# Fitting a helical minibinder to a Streptomyces SRCR domain-containing protein

The surface this minibinder covers is a set of beta strands and their adjoining loops, where a hydrophobic patch and two tryptophans lie among charged, mostly acidic side chains. It belongs to an SRCR domain-containing protein from an unclassified Streptomyces.

Target sequence, possibly one domain of the protein: MTESLPADVADVLAAVLNTDSPVHAALRRQVPHLSVRARCTCGCGTAYFELDTAEVAPAPADPGTVVAAEAQLVTEAGECPGKVLAFMEGGYLSWLEVCSWSDDIEVTLAAARHWIQPRS

Starting binder, 75 residues: SREMRRALRKLSDEARDSFIYLHARSKAAKSEREAEAALDDMRRLADSVNPEMHEAIMELIPLAREEYEEIVRSQ

A model of the two together, with the target as the first chain:
Amino acid sequence: MTESLPADVADVLAAVLNTDSPVHAALRRQVPHLSVRARCTCGCGTAYFELDTAEVAPAPADPGTVVAAEAQLVTEAGECPGKVLAFMEGGYLSWLEVCSWSDDIEVTLAAARHWIQPRS
Amino acid sequence: SREMRRALRKLSDEARDSFIYLHARSKAAKSEREAEAALDDMRRLADSVNPEMHEAIMELIPLAREEYEEIVRSQ
């Protein structure tokens, strides 16, 4: 199977891996090699990754689980109902998590791509 | 879950970020000992905040433990 990443995953990764740092540059090179092996059963869109580490170099990283990138989600009304975080393990992207704390605003990965503020 | 969302809403930005990281550690744990260490750190986080946030974190801890147990059962 060689399906490309789902659009919600690809768009959010592009939005959060947005700096010139060597870490983000290495992680961006990993993205074409990613597949989604699982999603959270709750429907939020949290995506767990799989990739062949022989095909691409790791990012510089401390041991263990590290937050490689994150963004607060801000709606047009100015509310902050959640956050997205990209986690890496051993220098490789491991999962993209959607955290939410609002019952009134449905927060999914698909919705999140519209609520990440640009760095510029 | 709805309970997790409501409890997280009661936390300050700093406490919420700390809990999110500890929850990620519990999900990535390779052993029950590692998971328990993350849960103990959640209890310490609860002890460092005001009473309302203390209660919220104490509600979150069993939810995180249930999630870890579900992950283990699915392997």
């Amino acid at each position: 199977m060689t399906e490309s990443l789902p659009a919600d995953v690809a768009d959010v990764l592009a939005a959060v891996l947005n700096t010139d740092s060597p870490v983000h540059a290495a992680l961006r090179r990993q993205v074409p090699h990613l597949s989604v092996r699982a999603r959270c059963t709750c429907g939020c869109g949290t995506a767990y990754f799989e990739l062949d580490t022989a095909e691409v170099a790791p990012a510089p990283a401390d041991p263990g689980t590290v937050v490689a990138a994150e963004a607060q989600l801000v709606t047009e009304a100015g509310e902050c109902p959640g956050k997205v975080l990209a986690f890496m393990e051993g220098g490789y992207l491991s999962w993209l998590e959607v955290c939410s704390w609002s019952d009134d605003i449905e927060v999914t990965l698909a919705a999140a791509r519209h609520w990440i503020q640009p760095r510029s | 879950s709805r309970e997790m969302r409501r409890a997280l809403r009661k936390l300050s930005d700093e406490a919420r970020d700390s809990f999110i990281y500890l929850h990620a550690r519990s999900k990535a744990a390779k052993s029950e000992r590692e998971a328990e260490a993350a849960l103990d750190d959640m209890r310490r986080l609860a002890d460092s905040v005001n009473p309302e946030m203390h209660e919220a974190i104490m509600e979150l801890i069993p939810l995180a433990r249930e999630e870890y147990e579900e992950i283990v059962r699915s392997q």

All structures and binding outcomes here are computed predictions rather than measurements.

The binder's helix 2 lies across the strands. Its Ile20 rests on target Leu85 and Cys99, its Ala24 on target Phe87 and Trp95, and its Asp17 and Lys27 pair with target Lys83 and Glu97, respectively. Helix 1 meets the target loop from Trp101 to Asp103. Each step makes one replacement in the binder and is judged against the best design so far.

## Helix 2 across the strands

Problem 1: Is there any binding benefit from p.Tyr21Arg, in helix 2?

Solution: No predicted benefit, and no harm. Tyrosine only grazes target Thr65. Arginine leans on target Val67 and forms a salt bridge with target Glu70, but also brings its positive charge near target Lys83. Attraction and repulsion may cancel. Tyr21 stays.

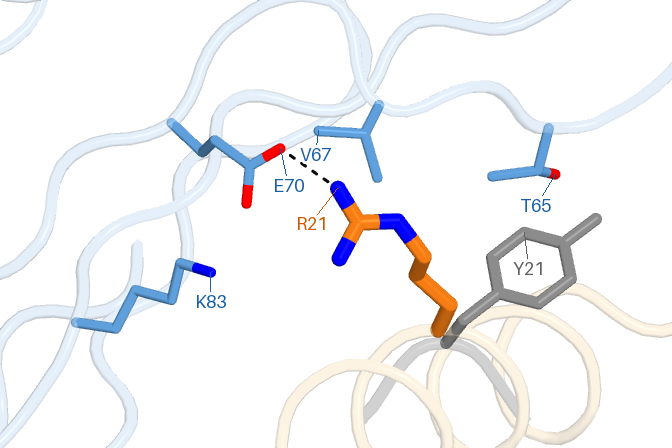
The p.Tyr21Arg replacement, with the old side chain in gray, the new one in orange, and target Thr65, Val67, Glu70 and Lys83 in blue. Throughout, dashed lines are the polar contacts of just the one model drawn; the text counts only contacts that most of the models share.

Problem 2: The helix 2 replacement p.Ala28Pro would impair recognition of the target. True?

Solution: True, recognition is predicted to suffer. Alanine sits against target Trp95, while the proline variant cannot be placed reliably on the target. Proline lacks the backbone NH that helices use for hydrogen bonding, so it may distort this stretch. Ala28 stays.

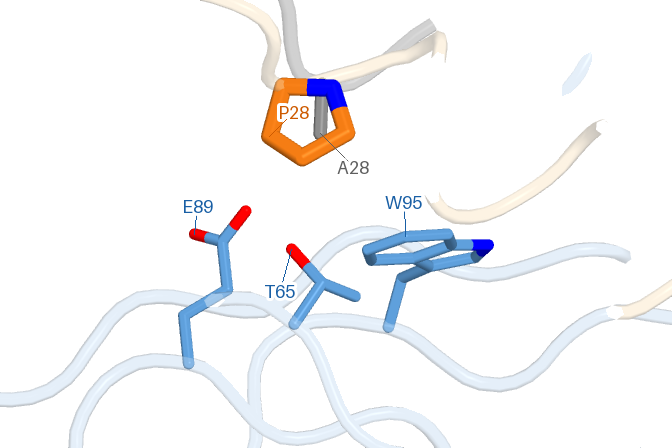
The p.Ala28Pro site with target Thr65, Glu89 and Trp95.

Problem 3: True or false: the p.Arg16Tyr variant binds less tightly than the best design so far.

Solution: True, it is predicted to bind far less tightly. From helix 2, arginine lies against target Trp101; with tyrosine, no dependable binding arrangement emerges. A positive side chain can attract the face of an aromatic ring, which may be what is lost. Arg16 is kept.

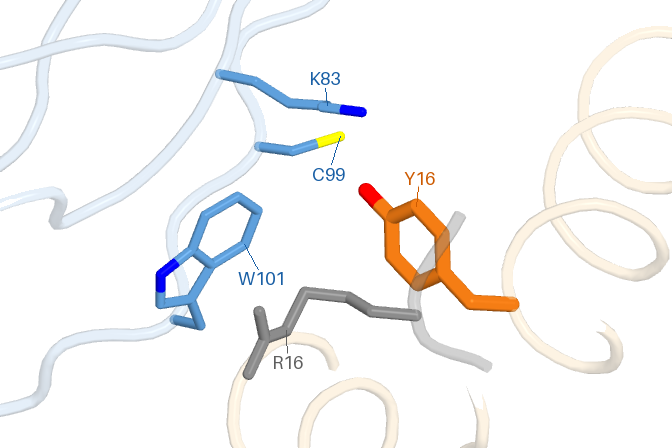
The p.Arg16Tyr site with target Lys83, Cys99 and Trp101.

## The Trp101 loop and the neighboring strands

Problem 4: How would p.Arg5Val, in helix 1, change the binder's engagement with the target?

Solution: It strengthens predicted engagement. Arginine contacts target Ser100 and Trp101, hydrogen-bonds to the Ser102 backbone and pairs with Asp103. Valine gives up those polar links and nestles against target Ser100, Trp101 and Ser102. Elsewhere, binder Lys27 gains a hydrogen bond and packing with target Tyr48. A compact side chain may fit this loop while sacrificing less flexibility. Val5 is carried forward.

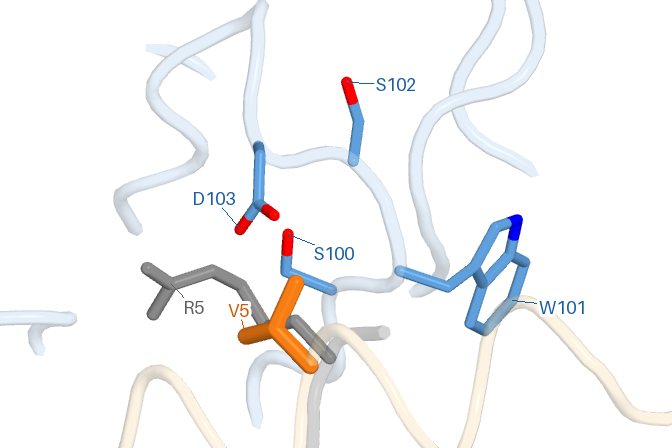
The p.Arg5Val site with target Ser100, Trp101, Ser102 and Asp103.

Problem 5: Is the p.Ala24Gly variant a stronger binder than the best design so far?

Solution: No, it is predicted to be about equivalent. This helix 2 alanine rests on target Phe87 and Trp95, whereas glycine only skims them and Thr65. The contacts do not explain why losing the methyl group is tolerated. Ala24 stays.

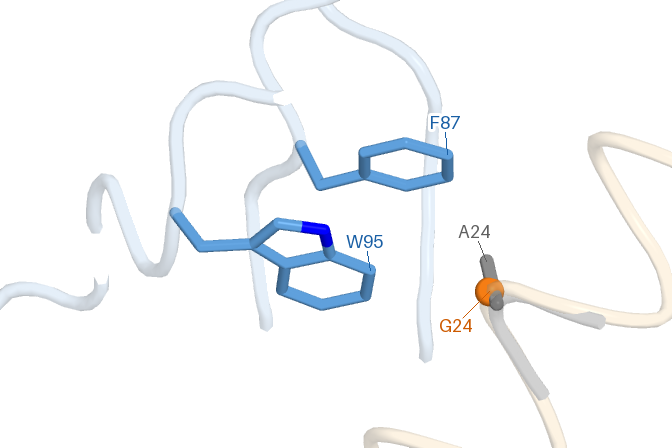
The p.Ala24Gly site with target Phe87 and Trp95.

Problem 6: Does p.Arg9Asn, in helix 1, bring any binding benefit?

Solution: Neither benefit nor harm is predicted. Both side chains lie against target Trp101, and asparagine adds a hydrogen bond to its backbone. Binder Lys30 also gains a salt bridge with target Glu89. Such polar links may do little more than replace bonds to water. Arg9 stays.

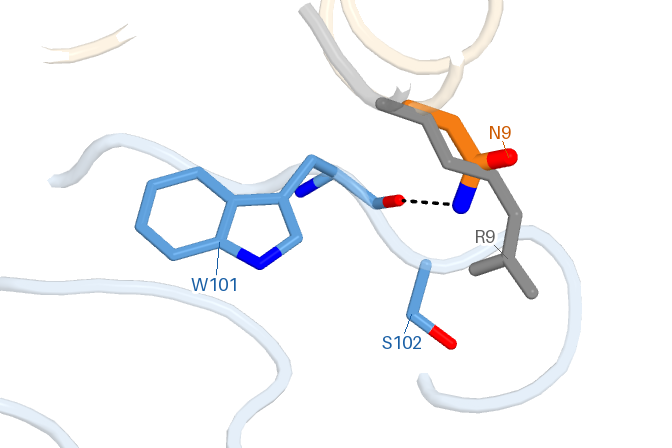
The p.Arg9Asn site with target Trp101 and Ser102.

Problem 7: In helix 2, p.Tyr21Gln would impair recognition of the target. True?

Solution: True, modelled recognition is impaired. A faint contact with target Thr65 gives way to a faint one with Val67, and binder Lys27 loses its hydrogen bond and packing with target Tyr48. Since arginine is tolerated here, the position may prefer a larger side chain, or arginine's added contacts may cover a loss that glutamine cannot. Tyr21 is kept.

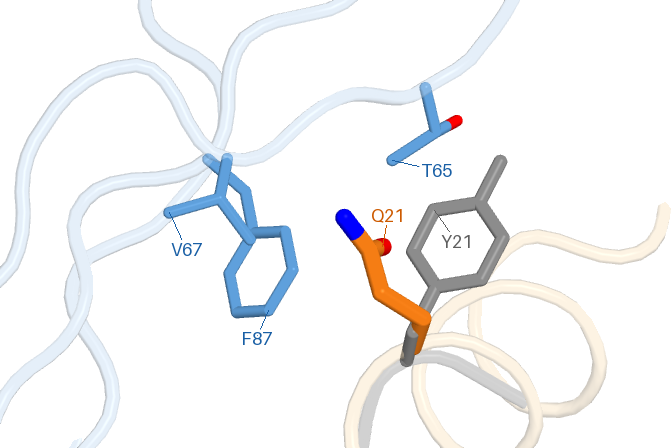
The p.Tyr21Gln site with target Thr65, Val67 and Phe87.

Problem 8: True or false: with p.Arg9Lys in helix 1, the binder holds the target less tightly.

Solution: False; predicted binding is roughly equal. Lysine preserves arginine's contact with target Trp101 and adds a salt bridge to target Asp103. Arginine, asparagine and lysine all reach the tryptophan and fare alike, suggesting that charge matters little here. Arg9 remains.

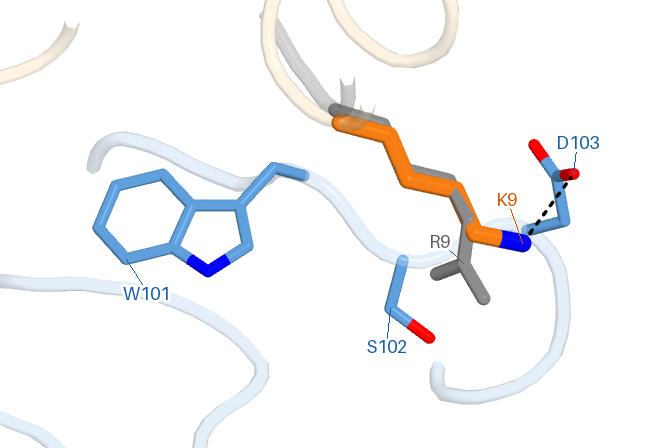
The p.Arg9Lys site with target Trp101, Ser102 and Asp103.

## Around target Glu89 and Glu97

Problem 9: How would p.Lys30Arg, in the loop after helix 2, change engagement with the target?

Solution: It greatly weakens predicted engagement. Lysine hardly reaches target Glu89, while arginine forms a salt bridge with it, and binder Lys27 loses its packing against target Tyr48. The new pairing might shift the end of the helix, but the contacts do not account for so large a drop. Lys30 stays.

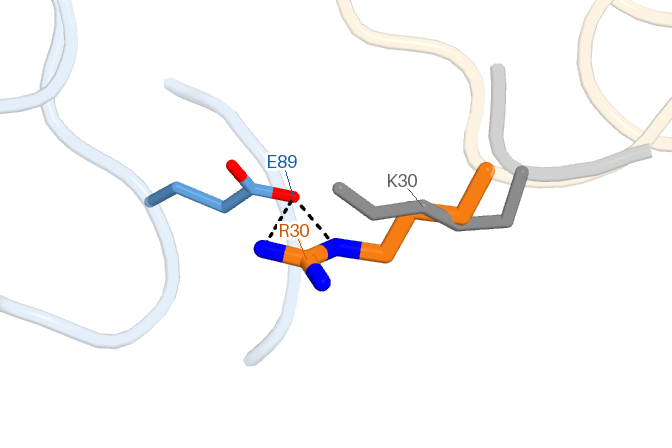
The p.Lys30Arg site with target Glu89.

Problem 10: Does p.His23Arg, in helix 2, make a stronger binder than the best design so far?

Solution: Yes, it is predicted to be stronger. Histidine only brushes target Glu97, whereas arginine forms a salt bridge with it. Greater reach and a dependable positive charge probably suit this acidic spot. Arg23 is carried forward alongside Val5.

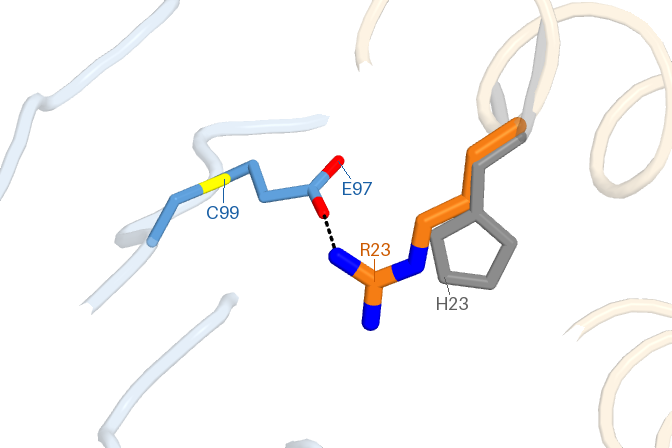
The p.His23Arg site with target Glu97 and Cys99.

Problem 11: Is there any binding benefit from p.Arg25Glu, in helix 2?

Solution: No benefit and no harm are expected. Neither side chain keeps a lasting contact with the target, which is probably why even a charge reversal is tolerated. Arg25 stays.

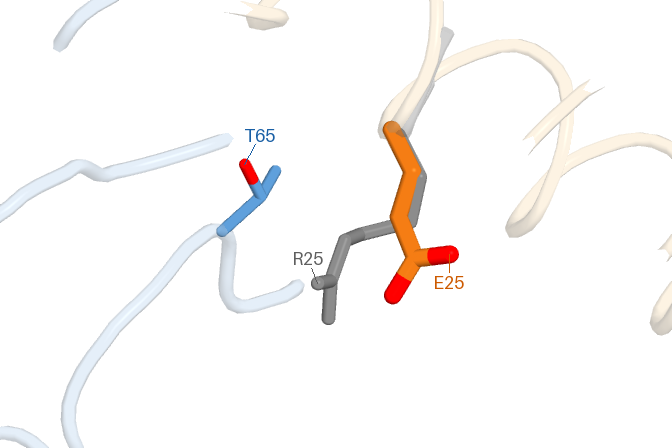
The p.Arg25Glu site with target Thr65.

Problem 12: The helix 2 replacement p.Lys27Asn would impair recognition of the target. True?

Solution: True, predicted recognition is severely impaired. Lysine lies along target Tyr48, hydrogen-bonds to it and pairs with target Glu97. With asparagine, the binder's placement becomes uncertain. A short, neutral side chain probably cannot serve both partners. Lys27 is kept.

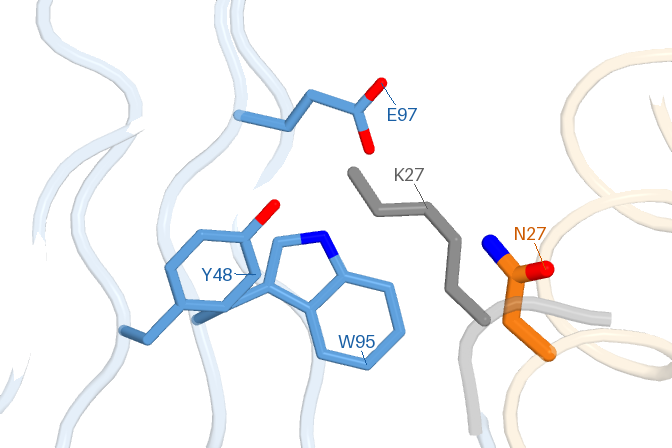
The p.Lys27Asn site with target Tyr48, Trp95 and Glu97.

## Beside target Trp101 and Trp95

Problem 13: True or false: the p.Leu8Tyr variant binds less tightly than the best design so far.

Solution: False; it is predicted to bind more tightly. This helix 1 leucine makes only glancing contact with target Ser100 and Trp101, while tyrosine settles against Trp101. Its broad ring plausibly offers the tryptophan more surface. Tyr8 joins Val5 and Arg23 in the best design so far.

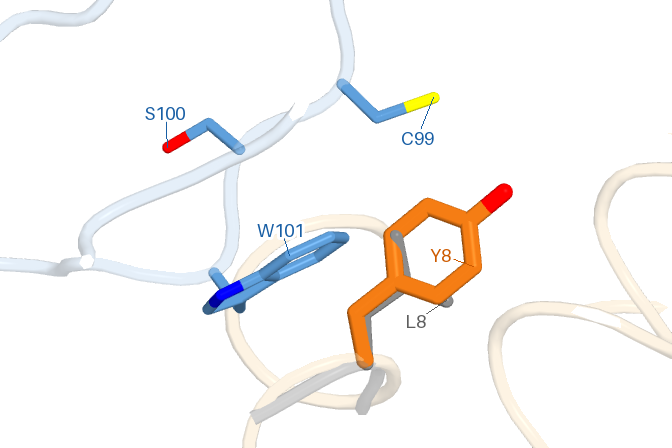
The p.Leu8Tyr site with target Cys99, Ser100 and Trp101.

Problem 14: How would p.Arg16His, in helix 2, change the binder's engagement?

Solution: It sharply weakens modelled engagement. Arginine rests on target Trp101, and the histidine variant yields no trustworthy bound position. Histidine is shorter and mostly neutral. Together with the tyrosine result, this suggests that a ring cannot substitute for arginine's reach and charge. Arg16 stays.

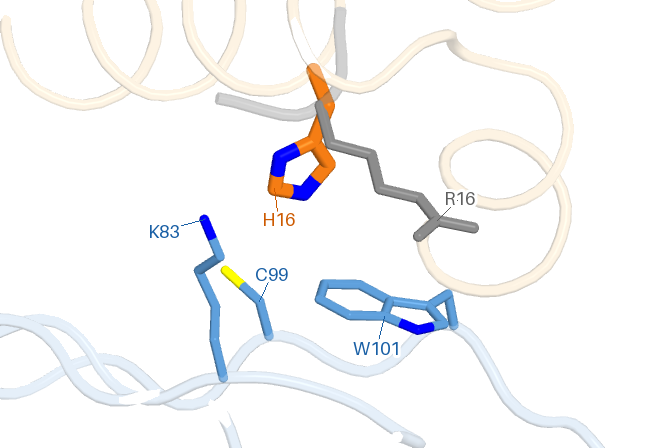
The p.Arg16His site with target Lys83, Cys99 and Trp101.

Problem 15: Is the p.Lys27Tyr variant a stronger binder than the best design so far?

Solution: No, it is predicted to be far weaker. This helix 2 lysine now lies against target Trp95 while bonding to target Tyr48 and Glu97. Tyrosine keeps only the Trp95 contact. Binder Tyr21 also loses a hydrogen bond to the backbone of target Thr65, and binder Ala28 loses its packing with target Trp95. Both asparagine and tyrosine remove the positive charge, a likely shared cause. Lys27 remains.

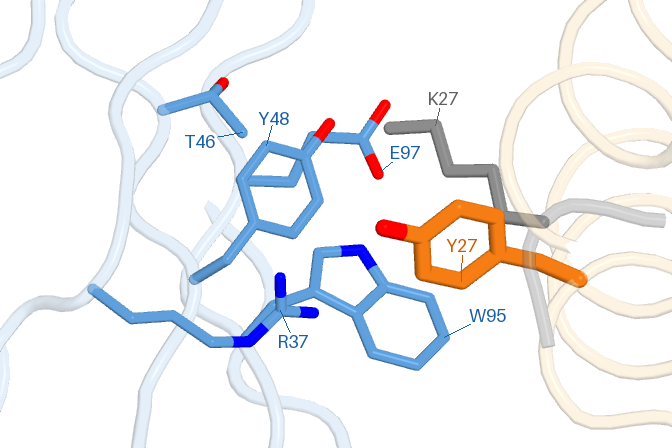
The p.Lys27Tyr site with target Tyr48, Trp95 and Glu97.

Problem 16: Does p.Tyr8His, in helix 1, bring any binding benefit?

Solution: None. It is a predicted liability. Both rings contact target Trp101, and binder Ala28 even gains packing with target Thr65, so the contacts alone do not explain the decline. Tyrosine's advantage over both leucine and histidine may come from its larger aromatic surface. Tyr8 stays.

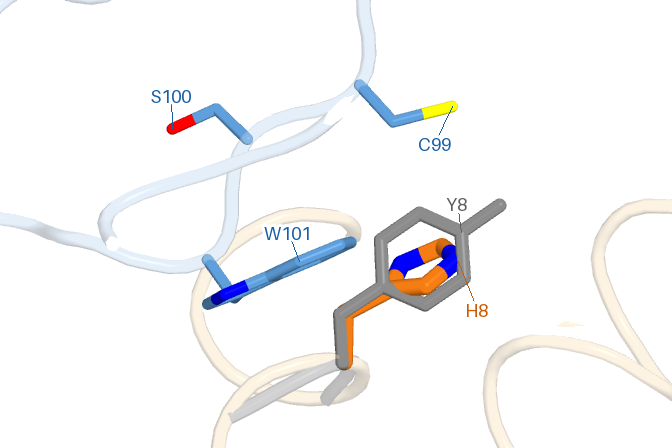
The p.Tyr8His site with target Cys99, Ser100 and Trp101.

## The whole interface

The best design overall combines p.Arg5Val, p.Leu8Tyr and p.His23Arg. It is predicted to bind far better than the starting design, and its interface is modelled with confidence.

Final binder: SREMVRAYRKLSDEARDSFIYLRARSKAAKSEREAEAALDDMRRLADSVNPEMHEAIMELIPLAREEYEEIVRSQ

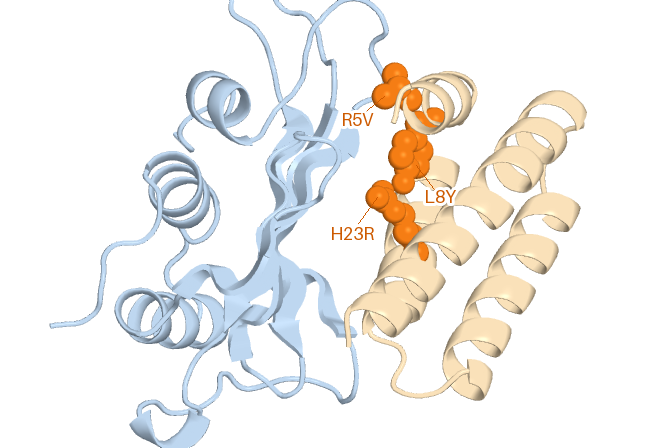
The final complex, with the target in pale blue, the binder in pale orange and the side chains that differ from the start as orange spheres.

Around target Trp101, the predictions favor close packing from the binder: a compact valine at position 5, a large aromatic ring at 8 and arginine at 16. Position 9 accepts several polar side chains.

On the strands, they favor long, positive side chains facing target Glu97, namely binder Arg23 and Lys27, with the lysine also reaching target Tyr48 and Trp95. Binder Ile20, Ala24 and Ala28 cover the hydrophobic patch, and binder Asp17 pairs with target Lys83 while lying near the like-charged Glu70, though positions 17 and 20 are untested. Position 24 tolerates glycine, 21 takes tyrosine or arginine, and 25 accepts either charge.

The predictions argue against tyrosine or histidine at binder position 16, asparagine or tyrosine at 27, and arginine at 30, and less strongly against histidine at 8, glutamine at 21 and proline at 28. They also favor choosing salt bridges by location: an added one to target Glu97 accompanies a gain, while those to target Glu70, Glu89 and Asp103 do not.